The surface that this binder covers on the bacterial toxin RelG is mostly helical, with a short loop and part of a strand alongside, and it mixes hydrophobic side chains with several arginines. The binder is an antibody Fv, numbered sequentially along each chain as shown. All structures and outcomes here are computed, not measured, with the effect of each replacement inferred from how a model rates the predicted interface.

Target: MNYQVIFTQAAMRELRKLDRYVASMITSWIRKNLEGCSNPRQHGKSLTAAHSGKWSYRIGCYRLLADIQDDKILILILNVGDRKEIYKKTSTVNETF

Starting design: VH: QVQLVQSGAEVKKPGASVKVSCKGSGYNLTYSHMHWVRQAPGQRLEWIGEILVEIGLTRYNQKFKGRVTLTVDISASTAYMELSSLRSEDTAVYYCARFDFDKKAYDIWGQGTLVTVSS VL: DVVMTQSPLSLPVTPGEPASISCRSSQSLQYAPGNYFLNWYLQKPGQSPQLLIYGASNRFSGVPDRFSGSGSGTDFTLKISRVEAEDVGVYYCMQGRHIPDTFGQGTKVEIK

This is the structural model for those sequences.
Amino acid sequence: MNYQVIFTQAAMRELRKLDRYVASMITSWIRKNLEGCSNPRQHGKSLTAAHSGKWSYRIGCYRLLADIQDDKILILILNVGDRKEIYKKTSTVNETF
Amino acid sequence: QVQLVQSGAEVKKPGASVKVSCKGSGYNLTYSHMHWVRQAPGQRLEWIGEILVEIGLTRYNQKFKGRVTLTVDISASTAYMELSSLRSEDTAVYYCARFDFDKKAYDIWGQGTLVTVSS
Amino acid sequence: DVVMTQSPLSLPVTPGEPASISCRSSQSLQYAPGNYFLNWYLQKPGQSPQLLIYGASNRFSGVPDRFSGSGSGTDFTLKISRVEAEDVGVYYCMQGRHIPDTFGQGTKVEIK
């Protein structure tokens, strides 16, 4: 089975705002480790509590927040951001993640 | 052998659009980033923009804001650059180039496409 | 935009003699310790540019040992230890550390 990676509009906007080198590093990591993979959970960690059912991938100091949809063989990238900022940006919304 | 082959020369009038194609062979287009660069007669090379092929994410030189669109047809292994509202100053040779992320360099260049804009 | 300034702009050389081309950037090109987003390209007459040096000092595959790159920060140099007839063309430095990517004016190397 070969998982497909798809980005939300929010994740695309976040990628576009990153430094060009950082964005290229992140997309290269996704291509190498996620696109077409058989085990989308070989990397990263499950999230709990407010973010139950979501997955987080670590790329240096950056994080990918993902929804792994096994029934569709799909990895949906919800958000991309700096580790210090991705959960802090949703802090006033943290109660929902 | 890895190659980028571009569409042929174009002659356009001011206000028209041009779409230059860049077909990759000998490698999988989805494993590299495509950049576009132009060279007007007697001038230095000028970067137009880039497209991260896997996801279609684009970045453009602000000088071309609103006039340039980069796209890719992965099934055809072909990248496209469209430049609209052409002016005589857009007369140049347009190159596509493969960007190697690990080297951070353009390692493969197309042969170039001359676009002439004249009234 | 980062300004890339090459010197000289014209470089006539006797075959077998060394050549040296300077490139200066208006901003640091460092993206990691000891690593610079600075490349050298050669455009031979009637051809597309071709990569010579990447990362300021690394020769691209198939580039002869007579080509070498050096420098750091904002000051970089391309050297050709013994110029050959096939080395004629226009040499460009390019930075990609800061969007937009920018090129130097070019240095035309020719046999005198």

In the starting model, target R20 forms salt bridges with heavy E50 and light D101, while target Y21 rests against heavy K104 and light Y31. Heavy L52, I55 and L57 cover a patch made of target F7, M12, L15, R16 and T27. Each trial modifies the incumbent, the best design so far, and is compared with it.

## Trial 1: heavy 59 and light 31

Replacing R with E at heavy position 59 and Y with M at light position 31 greatly reduces predicted binding. In the incumbent, heavy R59 hydrogen-bonds to the backbone of target L15 and L18, and light Y31 contacts target Y21. Glutamate cannot donate those bonds, a plausible cause, but the variant has no reliable pose and the two effects cannot be separated.

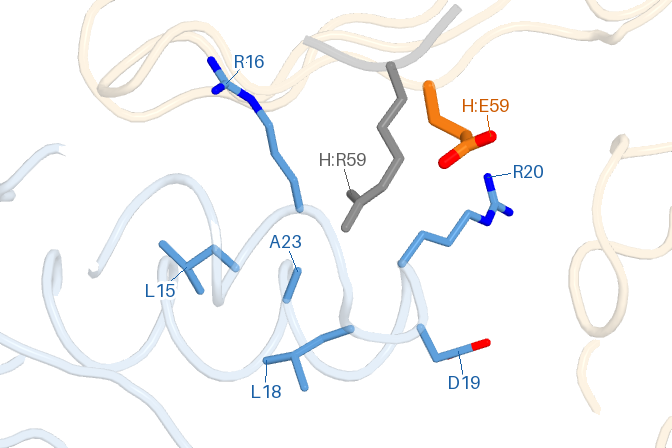
R to E at heavy position 59, with the old side chain gray, the new one orange, and target residues including L15, L18 and R20 blue. These views use one predicted model apiece and draw its polar contacts as dashes; only those that persist from model to model count as bonds in the text.

## Trial 2: light 98

With H to Y at light position 98, predicted binding is essentially unchanged, and the incumbent stays. Neither ring makes steady contact with the target. Heavy L57 loses touch with target L15, and heavy F101 with target S28, at no evident cost.

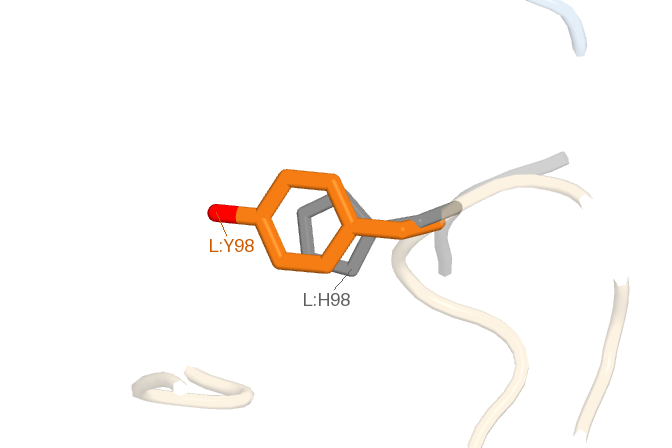
H to Y at light position 98, with no target residue near enough to draw.

## Trial 3: heavy 52 and 55

The pair L to D at heavy position 52 and I to H at heavy position 55 underperforms in silico. The original side chains lie against target T27 and F7, respectively. More polar groups probably suit this largely hydrophobic patch poorly, although the model cannot place the variant with confidence.

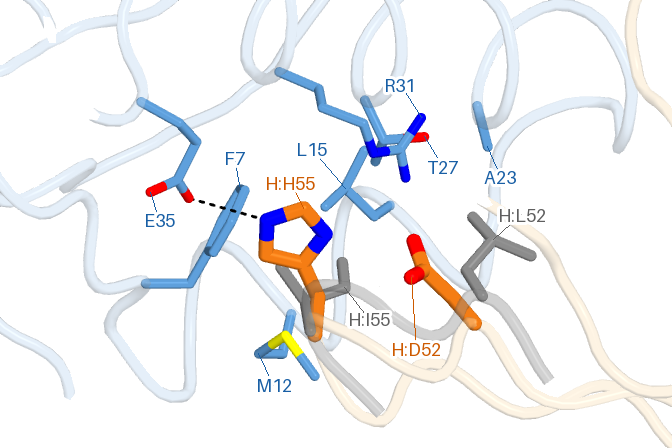
L to D at heavy position 52 and I to H at heavy position 55, near target F7, M12 and T27.

## Trial 4: heavy 31 and 104

Combining Y to H at heavy position 31 with K to F at heavy position 104 is computed to be unfavorable. Heavy Y31 leans on target R31 and hydrogen-bonds to it, while heavy K104 touches target Y21. Either contact may suffer, but the new geometry is too uncertain to say which.

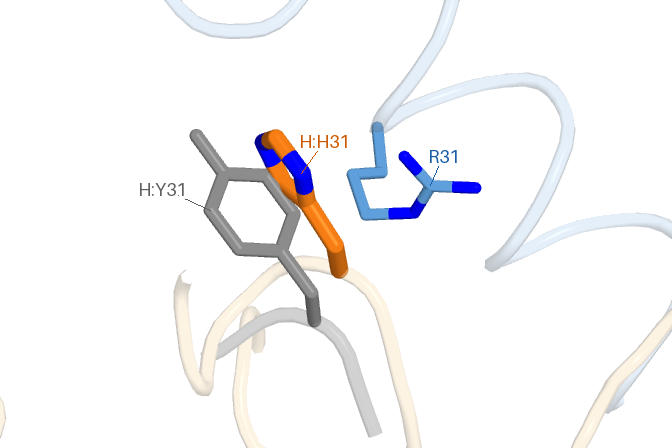
Y to H at heavy position 31, beside target R31.

## Trial 5: heavy 101

F to I at heavy position 101 leaves the modelled interaction about as strong as before and is not carried forward. Phenylalanine contacts target S24 and S28, whereas isoleucine reaches only S24, and heavy L52 also slips off target T27. The aromatic ring appears dispensable here.

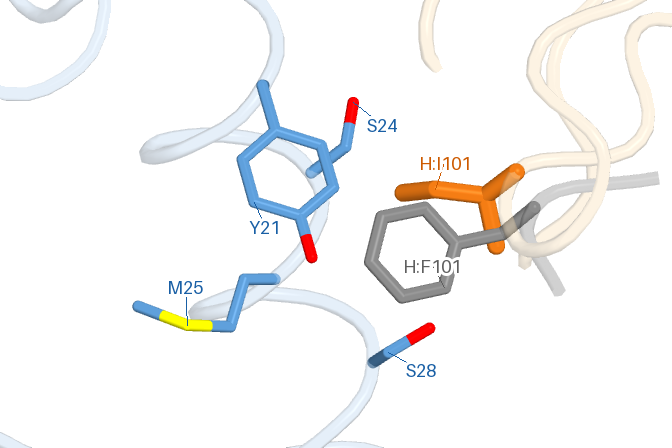
F to I at heavy position 101, with target Y21, S24, M25 and S28.

## Trial 6: light 101

D to N at light position 101 is inferior by the score. Aspartate forms a salt bridge with target R20, and asparagine has nearly the same shape without the charge. No dependable structure emerges, but so conservative a replacement suggests that the charge itself matters.

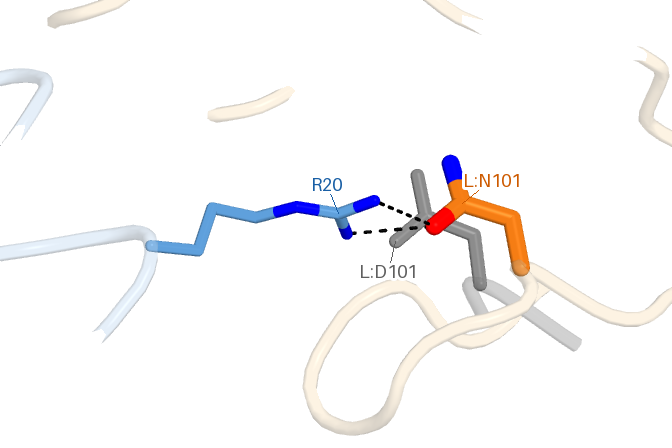
D to N at light position 101, beside target R20.

## Trial 7: light 96

With G to A at light position 96, predicted binding is greatly improved, and the variant becomes the incumbent. The glycine backbone hydrogen-bonds to target R20, while the alanine backbone bonds to both R20 and Y21. Heavy F99 also gains contact with target Y21, though heavy F101 leaves target S28. A methyl group restricts backbone freedom, so alanine may hold the loop in a shape that fits the target.

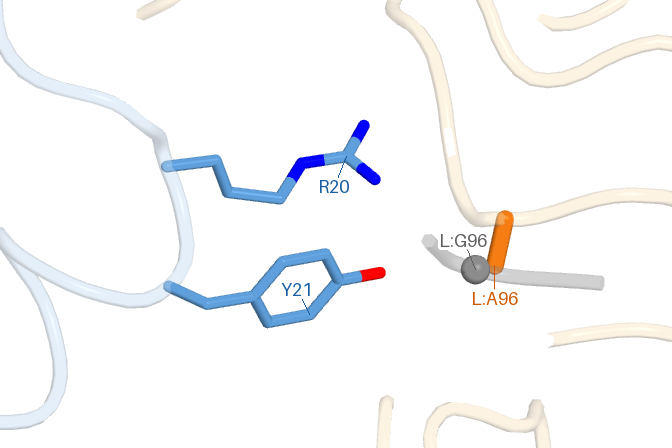
G to A at light position 96, with target R20 and Y21.

## Trial 8: heavy 104 and light 99

The replacements K to H at heavy position 104 and I to T at light position 99 make the modelled interaction much weaker. Histidine keeps lysine's contact with target Y21, but the smaller, more polar threonine only grazes target R20, against which isoleucine rests. Target Y21 also loses its contact with heavy F99 and its hydrogen bond to light A96. The fit seems to loosen, through either replacement or both.

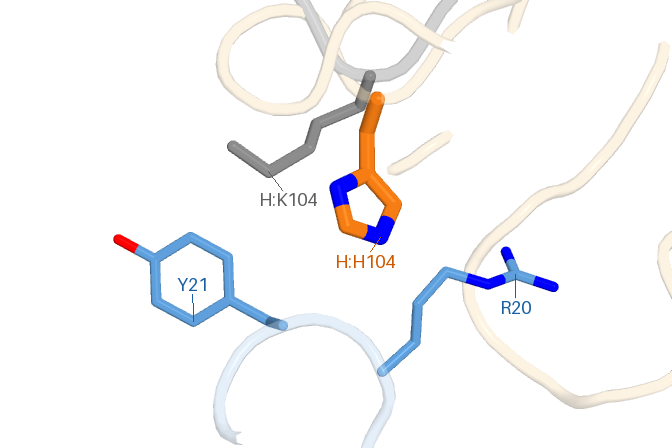
K to H at heavy position 104, near target R20 and Y21.

## Trial 9: heavy 55 and 99

Together, I to M at heavy position 55 and F to W at heavy position 99 are computed to be strongly unfavorable. In the incumbent, heavy I55 fits against target F7, M12 and T27, and heavy F99 against target Y21. Tryptophan may crowd its site, or flexible methionine may fill the patch less well, but no trustworthy pose is available to test either idea.

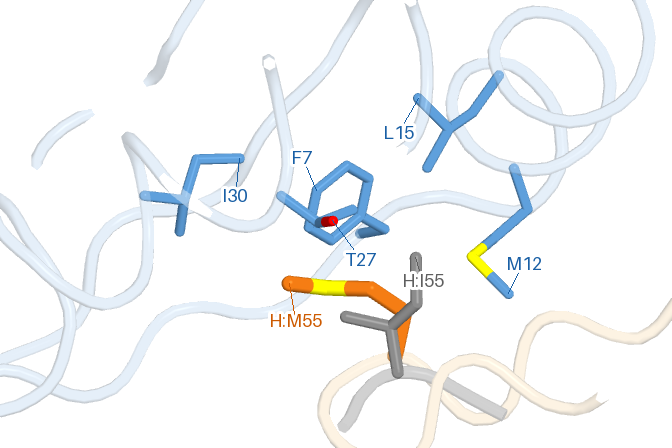
I to M at heavy position 55, among target residues including F7, M12 and T27.

## Trial 10: heavy 101 and light 35

A variant with F to M at heavy position 101 and N to V at light position 35 outperforms the incumbent in silico, and both replacements are kept. Phenylalanine at this stage touches target Y21, S24 and M25, while methionine touches only Y21. Light position 35 has no steady target contact in either form. The contacts do not explain the gain.

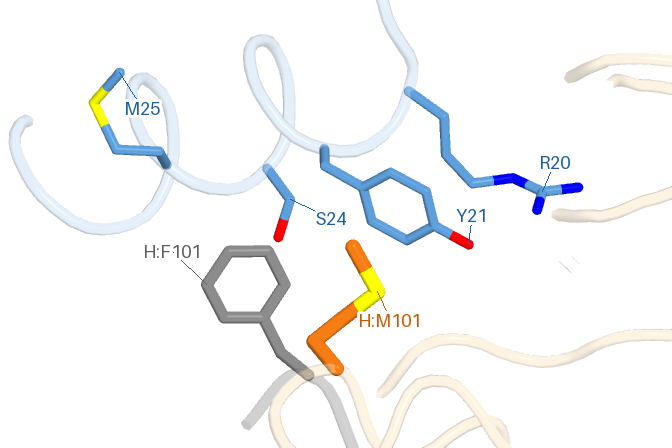
F to M at heavy position 101, with target R20, Y21, S24 and M25.

## Trial 11: heavy 57 and 59

After L to V at heavy position 57 and R to E at heavy position 59, predicted binding is sharply reduced. Leucine spans target M12, L15 and R16, and arginine hydrogen-bonds to the backbone of target L15, R16 and L18. The variant's placement is uncertain, but valine has less reach, and glutamate cannot donate to backbone carbonyls. Heavy E59 again accompanies a large loss, though it is never tested alone.

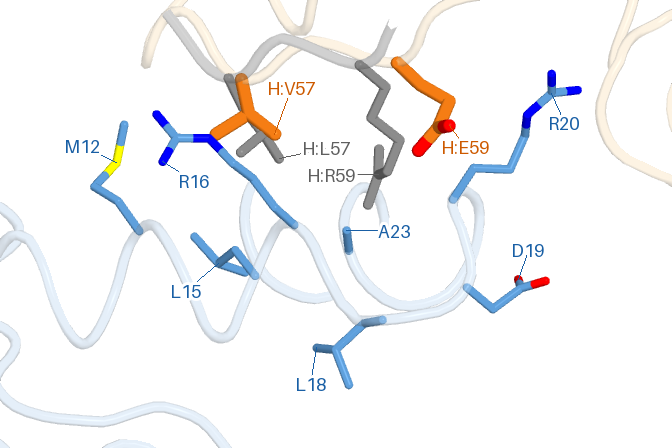
L to V at heavy position 57 and R to E at heavy position 59, near target M12, L15, R16, L18 and R20.

## Trial 12: heavy 50

E to W at heavy position 50 is far inferior by the score. Glutamate lies against target R20 and forms a salt bridge with it. Tryptophan removes the charge and adds bulk, and either could explain why the model finds no convincing arrangement.

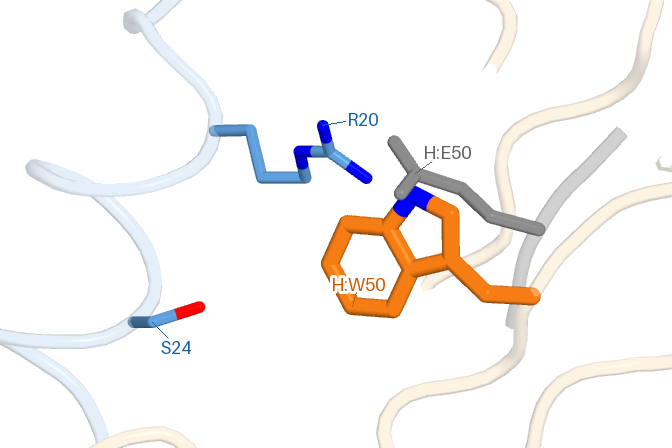
E to W at heavy position 50, with target R20 and S24.

## Trial 13: aspartate at heavy 57

With L to D at heavy position 57, the modelled interaction gets much weaker. Aspartate gains a salt bridge with target R16 but gives up leucine's packing against M12, L15 and R16. The backbone hydrogen bond from heavy T58 to target R16 also goes, as does the packing of heavy E50 against target R20. The new charge pair apparently cannot make up for the lost fit.

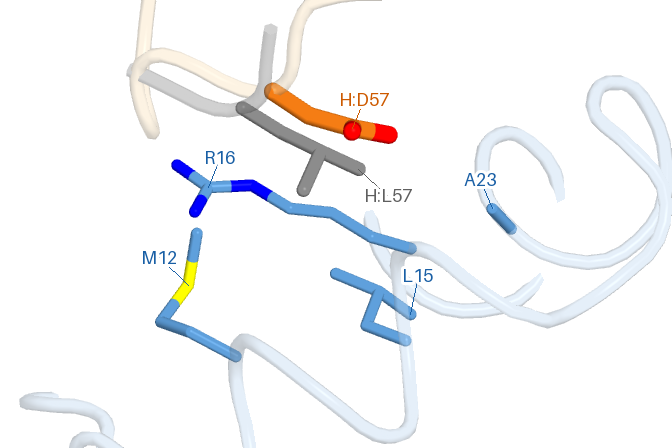
L to D at heavy position 57, with target M12, L15, R16 and A23.

## Trial 14: tryptophan at heavy 57

L to W at heavy position 57 underperforms in silico by a wide margin. Tryptophan touches the same target residues as leucine, and light R97 gains a salt bridge with target D19. However, heavy H33 loses its hydrogen bond to target S24, heavy E50 its packing against target R20, and heavy E54 its salt bridge with target R31. The large ring probably shifts the binder, suggesting that size matters here as well as hydrophobicity.

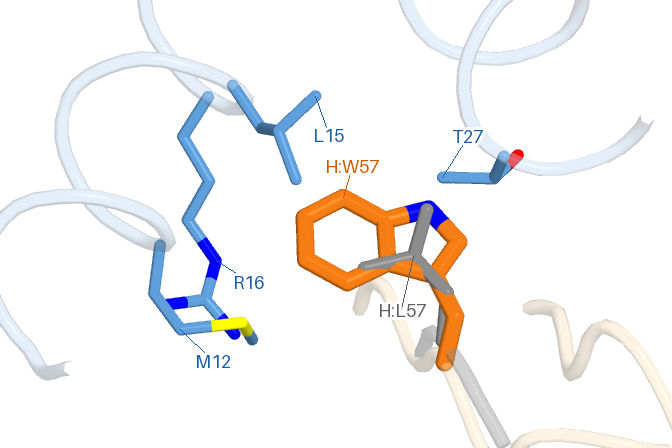
L to W at heavy position 57, with the old binder laid onto the new pose near target M12, L15, R16 and T27.

## Trial 15: heavy 31 and 106

Pairing Y to H at heavy position 31 with Y to M at heavy position 106 reduces predicted binding. Histidine preserves the contact with target R31, and heavy position 106 has no steady target partner before or after. Heavy E50 loses its packing against target R20, which hints at an indirect effect that cannot be assigned to either replacement.

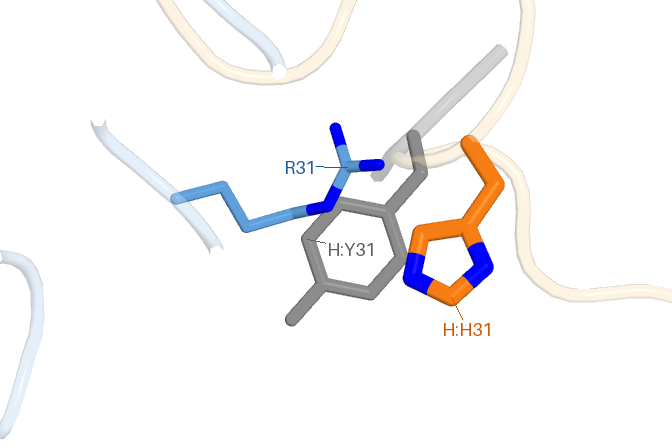
Y to H at heavy position 31, next to target R31.

## Trial 16: heavy 29 and light 37

The combination of L to F at heavy position 29 and F to L at light position 37 is superior by the score and becomes the incumbent. Neither residue at heavy position 29 steadily touches the target, and light L37 retains phenylalanine's contact with target Y21. Elsewhere, heavy I55 gains contact with target M12, and heavy M101 with target R20 and S24. One or both replacements may help the loops settle more closely.

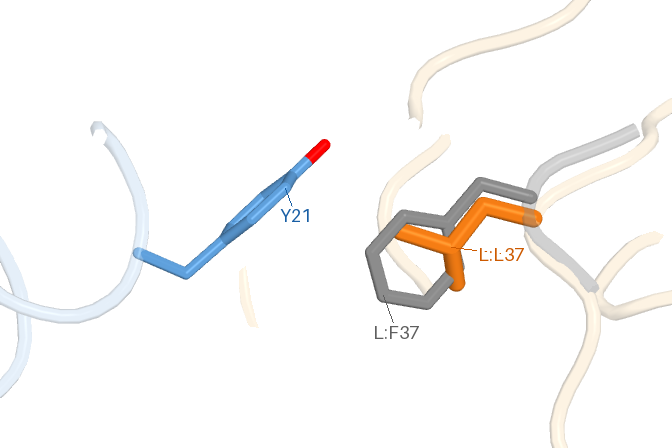
F to L at light position 37, beside target Y21.

## Trial 17: heavy 50 and 104

Introducing E to Y at heavy position 50 and K to Y at heavy position 104 is computed to be highly unfavorable. The tyrosines still touch target R20 and Y21, respectively, but the salt bridge from heavy position 50 is gone. Target R20 gains a hydrogen bond with the light A96 backbone yet loses packing with heavy R59 and light I99, and heavy R59 no longer bonds to target L15. As in trial 12, losing the glutamate is a likely cause, though here it is not isolated.

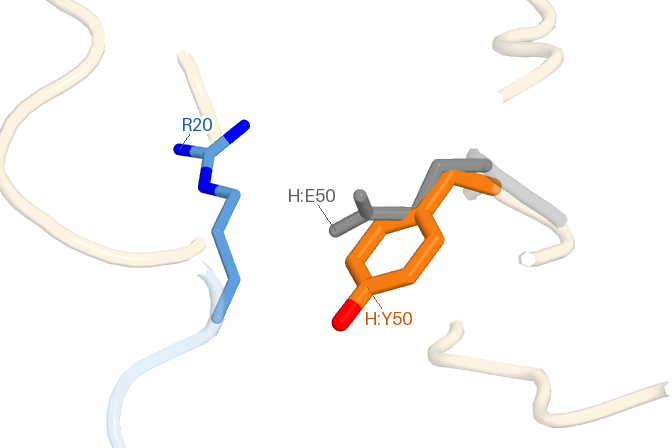
E to Y at heavy position 50, beside target R20.

## The best design and what the target favors

The best design comes from trial 16 and far outperforms the start in silico. It carries heavy F29 and M101 with light V35, L37 and A96, and its interface is predicted with confidence.

Final design: VH: QVQLVQSGAEVKKPGASVKVSCKGSGYNFTYSHMHWVRQAPGQRLEWIGEILVEIGLTRYNQKFKGRVTLTVDISASTAYMELSSLRSEDTAVYYCARFDMDKKAYDIWGQGTLVTVSS VL: DVVMTQSPLSLPVTPGEPASISCRSSQSLQYAPGVYLLNWYLQKPGQSPQLLIYGASNRFSGVPDRFSGSGSGTDFTLKISRVEAEDVGVYYCMQARHIPDTFGQGTKVEIK

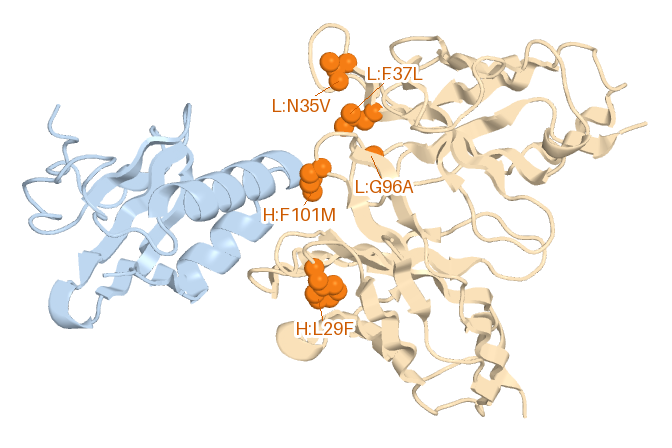
The final complex, with the target pale blue, the binder pale orange, and side chains that differ from the start as orange spheres.

The predictions favor a binder that surrounds target R20 and Y21. Target R20 is best served by acidic side chains at heavy 50 and light 101, with isoleucine alongside at light 99. Target Y21 sits among heavy F99, M101 and K104 and light Y31 and L37, and it hydrogen-bonds to the backbone of light A96. That alanine is the only replacement shown to improve predicted binding on its own, while heavy 101 accepts several hydrophobic side chains.

Across the neighboring patch, the predictions favor medium-sized aliphatic residues at heavy 52, 55 and 57, and arginine at heavy 59 to bond with the target backbone. Heavy H33 pairs with target S24, and heavy Y31 and E54 with target R31. The predictions argue against removing the negative charges around target R20, adding bulky aromatics at heavy 50 or 57, and trading hydrophobic packing for an acidic side chain, even when it makes a new salt bridge.